Interviewer: This site mixes acidic side chains and an arginine with exposed hydrophobic groups, so a binder has to cover nonpolar surface without stranding charges. The target is a P-II family nitrogen regulator from Pseudonocardia, or possibly one domain of it, and the binder is a nanobody.

The target sequence: MKLVSAVIAPERFAAVREALRTFADLGLTVTEVFERDRSGRHEEVYRGRHVQVDVSPGVRMEIVAPDGDAADLVHIIARVAAGQPGDGRVWVCPVEAMVRVRTGERGVDAL

The starting nanobody: QVQLVESGGGLVQPGRSLRLSCAASGYNFSKYLVAWYRQAPGKQRELVASIRSSGRTFYADSVKGRFTISRDNGKNTVYLQMNSLKPEDTAVYYCNVGAMNYWGQGTQVTVSS

Predicted starting complex, target first:
Amino acid sequence: MKLVSAVIAPERFAAVREALRTFADLGLTVTEVFERDRSGRHEEVYRGRHVQVDVSPGVRMEIVAPDGDAADLVHIIARVAAGQPGDGRVWVCPVEAMVRVRTGERGVDAL
Amino acid sequence: QVQLVESGGGLVQPGRSLRLSCAASGYNFSKYLVAWYRQAPGKQRELVASIRSSGRTFYADSVKGRFTISRDNGKNTVYLQMNSLKPEDTAVYYCNVGAMNYWGQGTQVTVSS
């Protein structure tokens, strides 16, 4: 099993989610995050004021998948998230063990 | 630029079969997920079936047991075998590679008495 993770621009999330609908048999976890941008500071509006920040909002996506699905997931996320406006990162980690809490199913059976 | 050509559509009676084909130039289908979508008049485009690069398949509930997606890597072609066709299967069918935002003209399937 592989964990496919990504942090993408919030504006690209709807397009990426739509592109992944063929993987509707897999769970998707979505988290709102803030990511430090290596390109420098920018202004945000906070409580009605313009402030200088070195982070920007992002959407983190996490999908645990069979090994054979990881390449397709990476290709689709990377290509679709690169649209306008867009940037992001996609990475893959091995998953040593997984248990479905409600049923006790283990490994790929817990997907 | 990717070019996708769907073929094999037609007019058939309920209960009959059709086989759709998707051929692409510029891509090696063996390395990418390929999916069939359909769009009926006045409806949104919906996923019908997909075949992942691993060969694993996915089907929409409405077509499970009736439709079979397959690929022939030697011919760089993906097929959709549609059995036991119903009037609600009437739509334009499109293939898509790697969830690209490129759609051909599709192939019309009409199931009617």

Numbering each chain sequentially, how do they meet?

Designer: All the structures and binding outcomes here come from computation, and none has been measured. The target offers a loop, R21 to D25, and a helical stretch, G68 to V80. The nanobody's CDR1 and CDR2 lie against the target's T22, F23 and nearby aspartates, while CDR3 reaches its I76 and R79.

Interviewer: Each variant is compared with the template, meaning the best design so far. What does M100D in CDR3 do?

Designer: Predicted affinity rises, and this becomes the template. Methionine only packs against the target's R79, whereas aspartate keeps that contact and adds a salt bridge. Pairing the charges is the likely benefit, though the binder's R56 also picks up the target's P66.

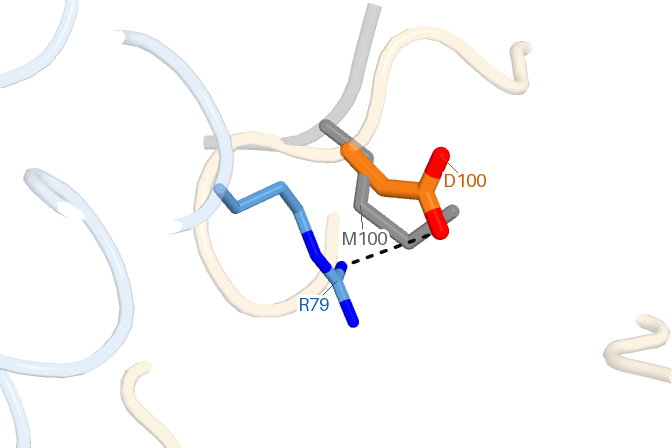
M100D beside the target's R79, with the old side chain gray, the new one orange and target residues blue. In every panel, a dashed line is a polar contact in that particular model; the discussion ignores those that don't recur across predictions.

Interviewer: And G98A, in the same loop?

Designer: It is predicted to be tolerated, with no real gain, so the template stays. Glycine only grazes the target's H75, I76 and R79. With alanine, the binder's backbone at 97 and 98 hydrogen-bonds to R79, but its A99 leaves I76 and its R56 leaves P66. These shifts may cancel.

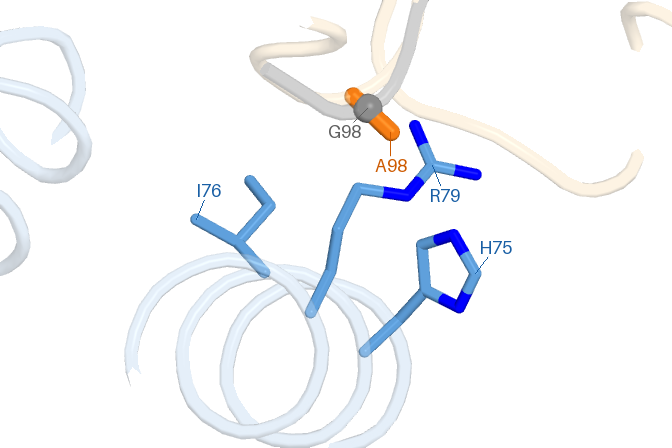
G98A with the target's H75, I76 and R79.

Interviewer: What about D100L?

Designer: That is a predicted loss. Leucine cannot form the salt bridge and hardly reaches the target's R79, and the binder's R56 and F58 lose packing too. Taken with methionine, this suggests that the position benefits more from negative charge than from hydrophobic bulk.

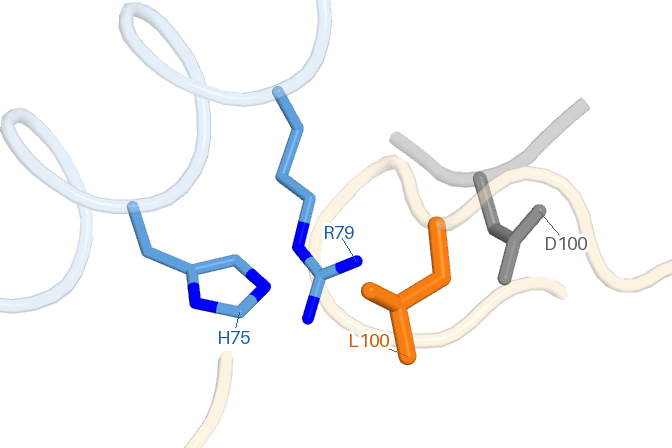
D100L with the target's H75 and R79.

Interviewer: How does R52Y fare in CDR2?

Designer: It is predicted to be severely damaging. The arginine hydrogen-bonds to the backbone of the target's T22, packs against F23 and D69, and forms salt bridges with D25 and D69. With tyrosine, the complex cannot be placed with confidence, so there are no new contacts to interpret. A broad, rigid ring may not fit where a flexible chain does.

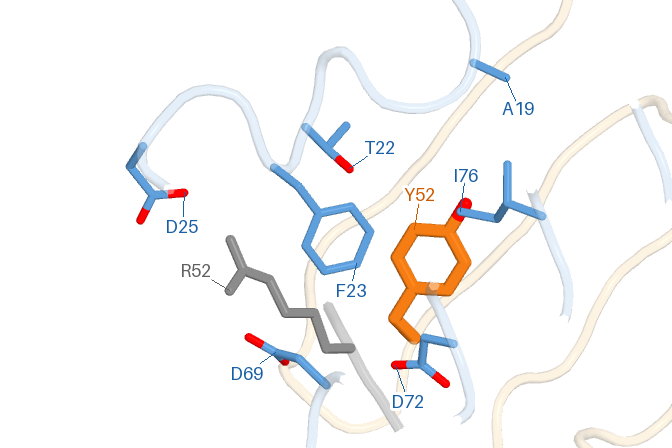
R52Y among target residues including T22, F23, D25 and D69.

Interviewer: What happens with L33F in CDR1?

Designer: Predicted affinity falls. Leucine rests against the target's T22, F23, D72 and I76, and its backbone hydrogen-bonds to D72. Phenylalanine keeps that bond but loses F23, while the binder's F58 comes off the target's A24. The larger ring probably sits awkwardly between loop and helix.

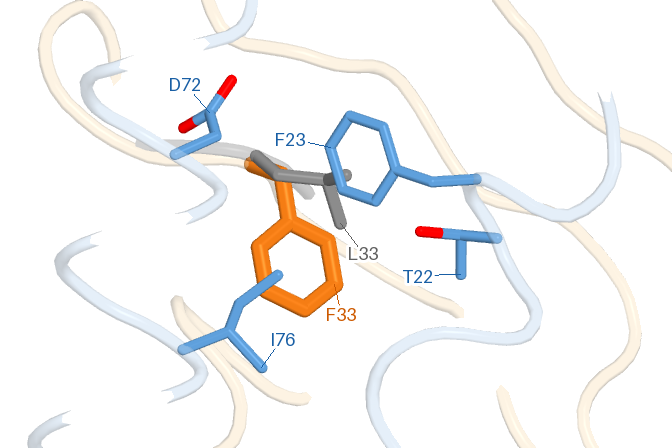
L33F with the target's T22, F23, D72 and I76.

Interviewer: And S50H, at the start of CDR2?

Designer: It scores below the template in the predictions. Serine hydrogen-bonds to the target's T22, and histidine does too, while also packing against it. However, the binder's L33 loses T22 and its F58 loses A24, so the ring may make its contact at the expense of its neighbours.

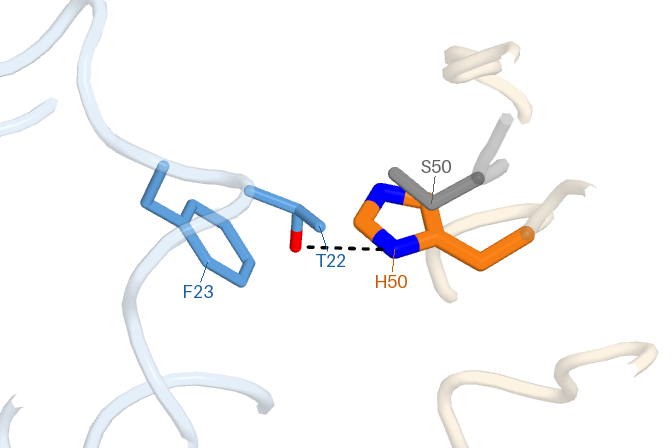
S50H beside the target's T22 and F23.

Interviewer: What does S50K do at that position?

Designer: The predicted effect is strongly negative. Serine's modest hydrogen bond to T22 gives way to a complex with no reliable modelled arrangement. Since histidine also fares poorly, I infer that space is limited, and lysine may add the cost of burying a charge.

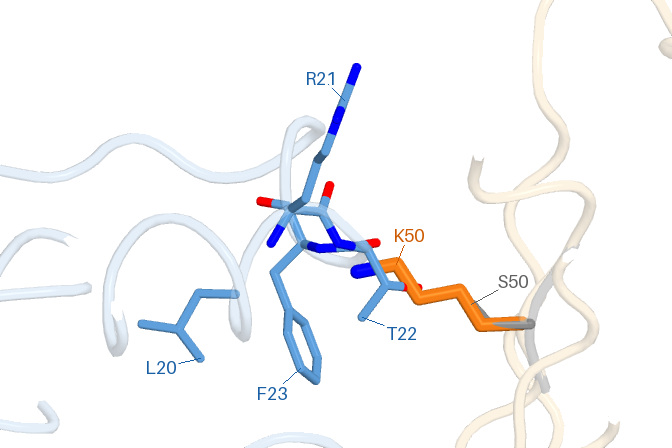
S50K laid onto the earlier design's pose, with the target's L20, R21, T22 and F23.

Interviewer: Back in CDR3, how about A99G?

Designer: This change is predicted to be advantageous and joins M100D in the template. Alanine packs on the target's I76, whereas glycine only brushes I76, R79 and V80, and the binder's R56 also loses P66. The contacts do not explain the gain. Glycine might relieve crowding or allow a more comfortable backbone turn.

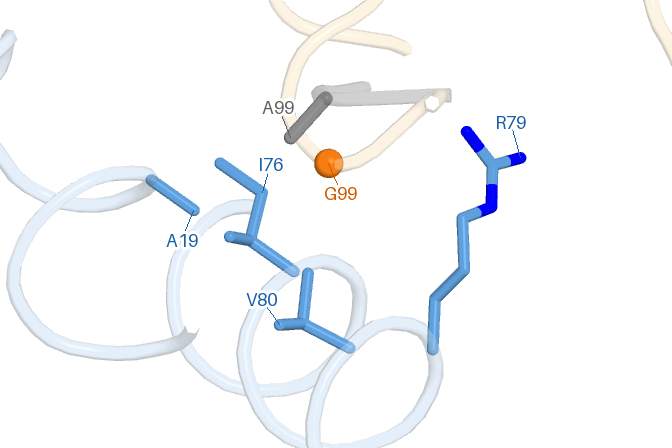
A99G with the target's A19, I76, R79 and V80.

Interviewer: What comes of S54H in CDR2?

Designer: A predicted loss. Serine lies against the target's G68. Histidine keeps that contact and adds packing and a hydrogen bond with D69, while the binder's F58 loses A24. Fitting the ring against the helix may cost more than the new bond returns.

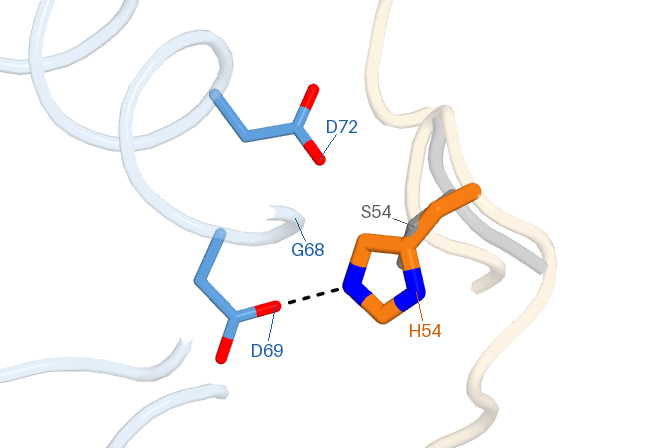
S54H with the target's G68, D69 and D72.

Interviewer: And V97T, at the base of CDR3?

Designer: The predicted effect is negative. Valine scarcely meets the target's R79, and threonine, similar in shape but polar, hydrogen-bonds to it. That does not account for the loss. A hydroxyl must shed water to make such a bond, and valine may also support the loop better.

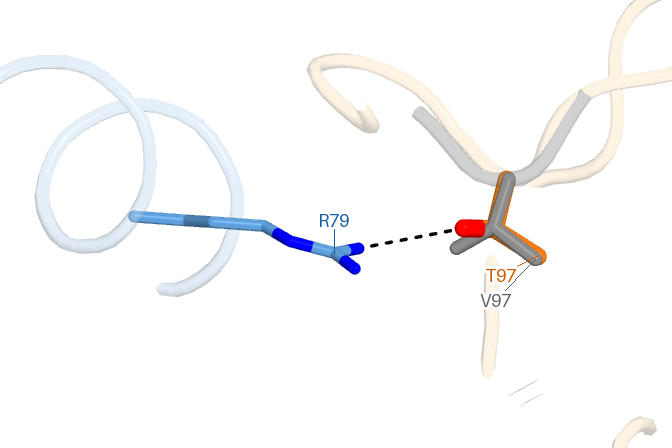
V97T beside the target's R79.

Interviewer: How does L33I compare?

Designer: Predicted affinity drops. Isoleucine keeps leucine's contacts with the target's T22, F23 and D72, including the backbone bond. Elsewhere, the binder's R45 gains a backbone hydrogen bond with the target's R21, but its S50 and F58 both lose T22. Branching close to the backbone may nudge the binder out of position on that loop.

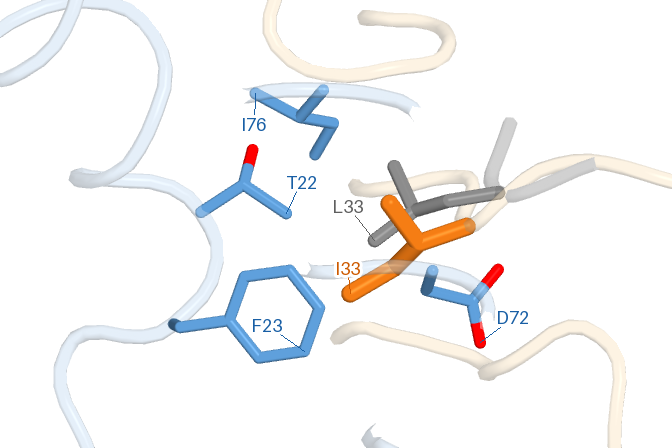
L33I with the target's T22, F23, D72 and I76.

Interviewer: What about R52M?

Designer: It is predicted to be tolerated, about level with the template, which keeps arginine. Methionine packs on the target's T22 and F23 but gives up the hydrogen bond and both salt bridges. The binder's S50 gains packing on T22, while its L47 and F58 each lose a contact. The charge therefore looks dispensable. What arginine and methionine share, and tyrosine lacks, is a slender, flexible chain.

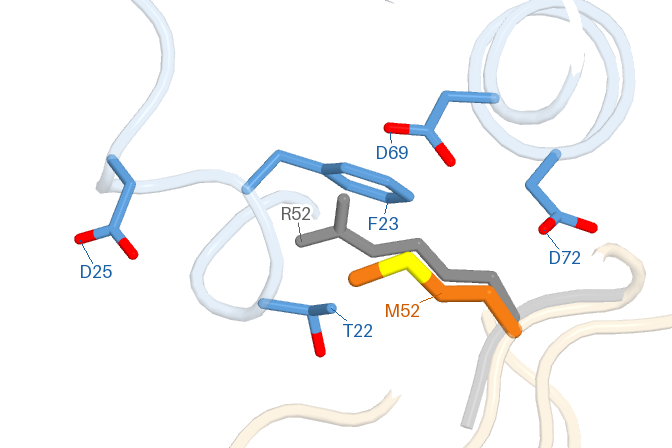
R52M with the target's T22, F23, D25, D69 and D72.

Interviewer: And S54N?

Designer: The variant is predicted to score below the template. Asparagine retains serine's packing on the target's G68 and adds hydrogen bonds to the G68 backbone and to D69. As with histidine, the binder's F58 loses A24, which hints that a larger residue here shifts the rest of the interface.

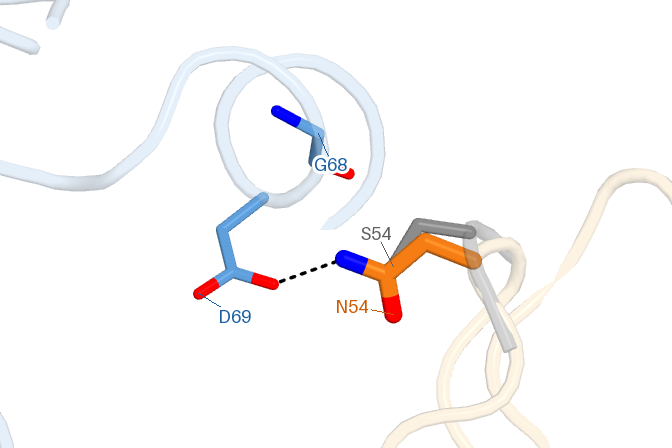
S54N beside the target's G68 and D69.

Interviewer: What does G99V do in CDR3?

Designer: Predicted affinity falls sharply. Glycine skims the target's helix, whereas valine packs against its A19 and I76. That sounds like a good hydrophobic match, yet glycine, alanine and valine fare progressively worse. The likely reading is that this position needs clearance or backbone freedom.

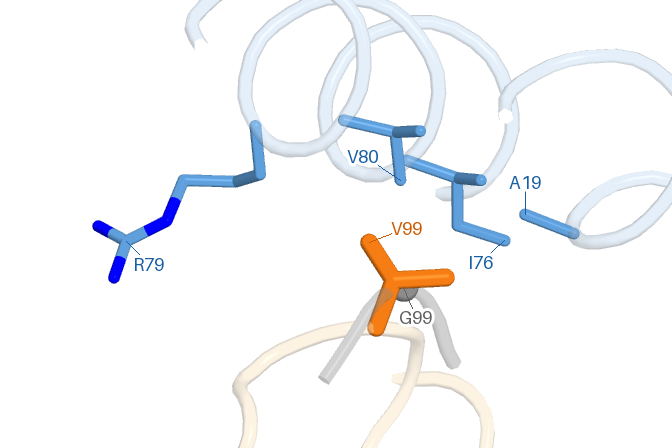
G99V with the target's A19, I76, R79 and V80.

Interviewer: And G98L, next door?

Designer: That brings a predicted gain and is carried into the template. Where glycine makes only glancing contact, leucine packs on the target's I76, plausibly covering nonpolar surface that alanine is too short to reach. The interface also adjusts. The binder's D100 gains a hydrogen bond to H75, its S54 trades packing on G68 for a hydrogen bond to D69, and its L33 and S50 lose T22. The benefit may include that rearrangement.

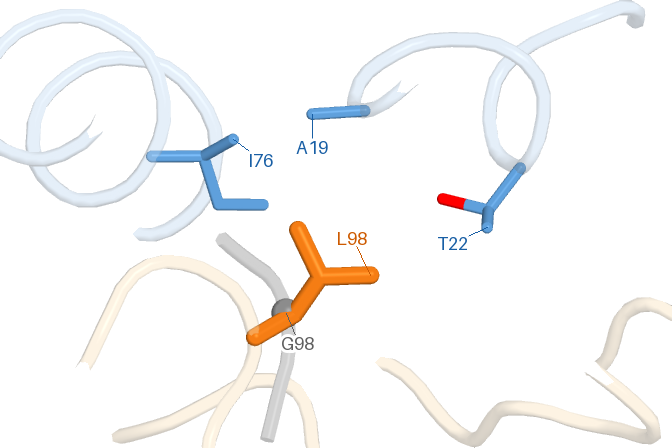
G98L with the target's A19, T22 and I76.

Interviewer: How does S54N behave on this template?

Designer: Again it is predicted to be damaging. Serine now hydrogen-bonds to the target's D69, asparagine does the same, and the binder's S50 regains its bond to T22. The contacts offer no clear cause, although each result at position 54 fits a preference for a small side chain.

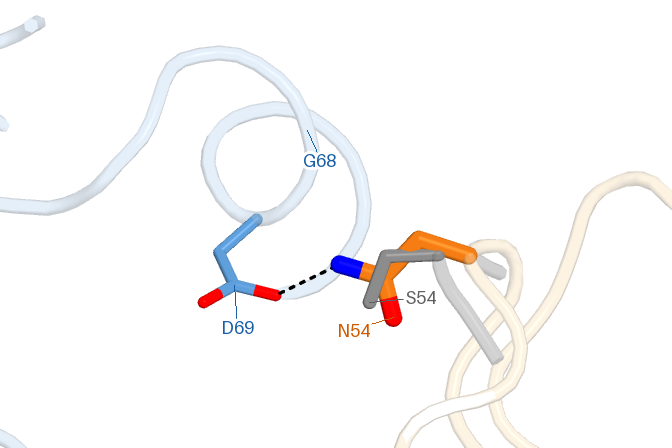
S54N on the template carrying G98L, with the target's G68 and D69.

Interviewer: What about L33A in CDR1?

Designer: The predicted effect is positive, and the variant becomes the template. Alanine gives up leucine's packing on the target's F23 and I76 but keeps the contact and backbone hydrogen bond with D72. With phenylalanine and isoleucine both faring worse than leucine, relief of crowding is a reasonable inference. It may depend on the binder's L98 now covering I76, since alanine is only examined in that setting.

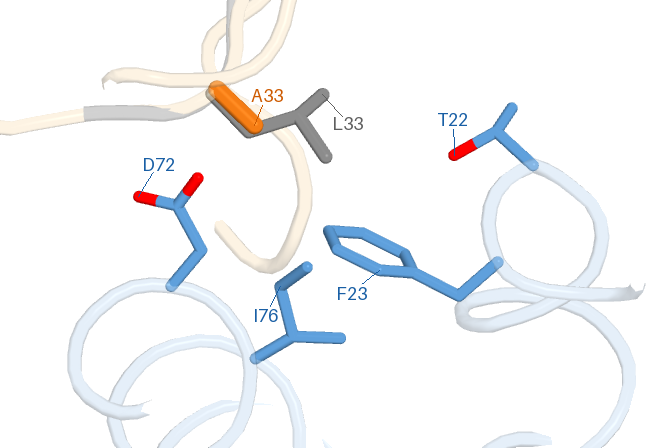
L33A with the target's T22, F23, D72 and I76.

Interviewer: Which design is best overall?

Designer: The one carrying L33A/G98L/A99G/M100D. Its predicted binding is far better than the starting nanobody's, and its interface is modelled with confidence.

Its sequence: QVQLVESGGGLVQPGRSLRLSCAASGYNFSKYAVAWYRQAPGKQRELVASIRSSGRTFYADSVKGRFTISRDNGKNTVYLQMNSLKPEDTAVYYCNVLGDNYWGQGTQVTVSS

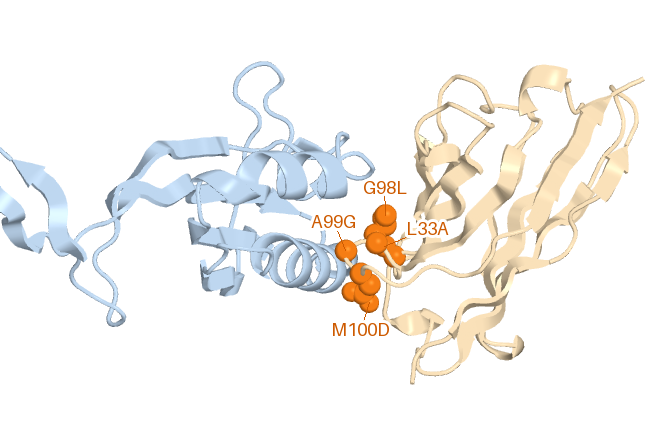
The whole final complex, with the target pale blue, the binder pale orange and side chains that differ from the start as orange spheres.

Interviewer: So what does this target want from a binder?

Designer: In CDR3, the predictions favor aspartate at 100 to pair with the target's R79 and H75, leucine at 98 to cover I76, glycine at 99, and valine over threonine at 97. In CDR1 they favor alanine at 33, at least alongside L98, with its backbone bonded to D72. Position 52 suits a long, flexible side chain against F23, either arginine or methionine, and small serines are preferred at 50 and 54.

The modelled interface also rests on the binder's Y32 against H75, S53 bonded to D72, R56 paired with D25 and F58 against T22, though no variant tests those positions.

The predictions disfavor rings at 33, 50, 52 and 54, branching near the backbone at 33 and 99, lysine at 50, asparagine at 54, and a hydrophobic residue at 100. An extra hydrogen bond or contact is not enough by itself here. The favored pattern is one well-placed charge and one hydrophobic side chain on CDR3, with small residues where the two proteins seem to need room.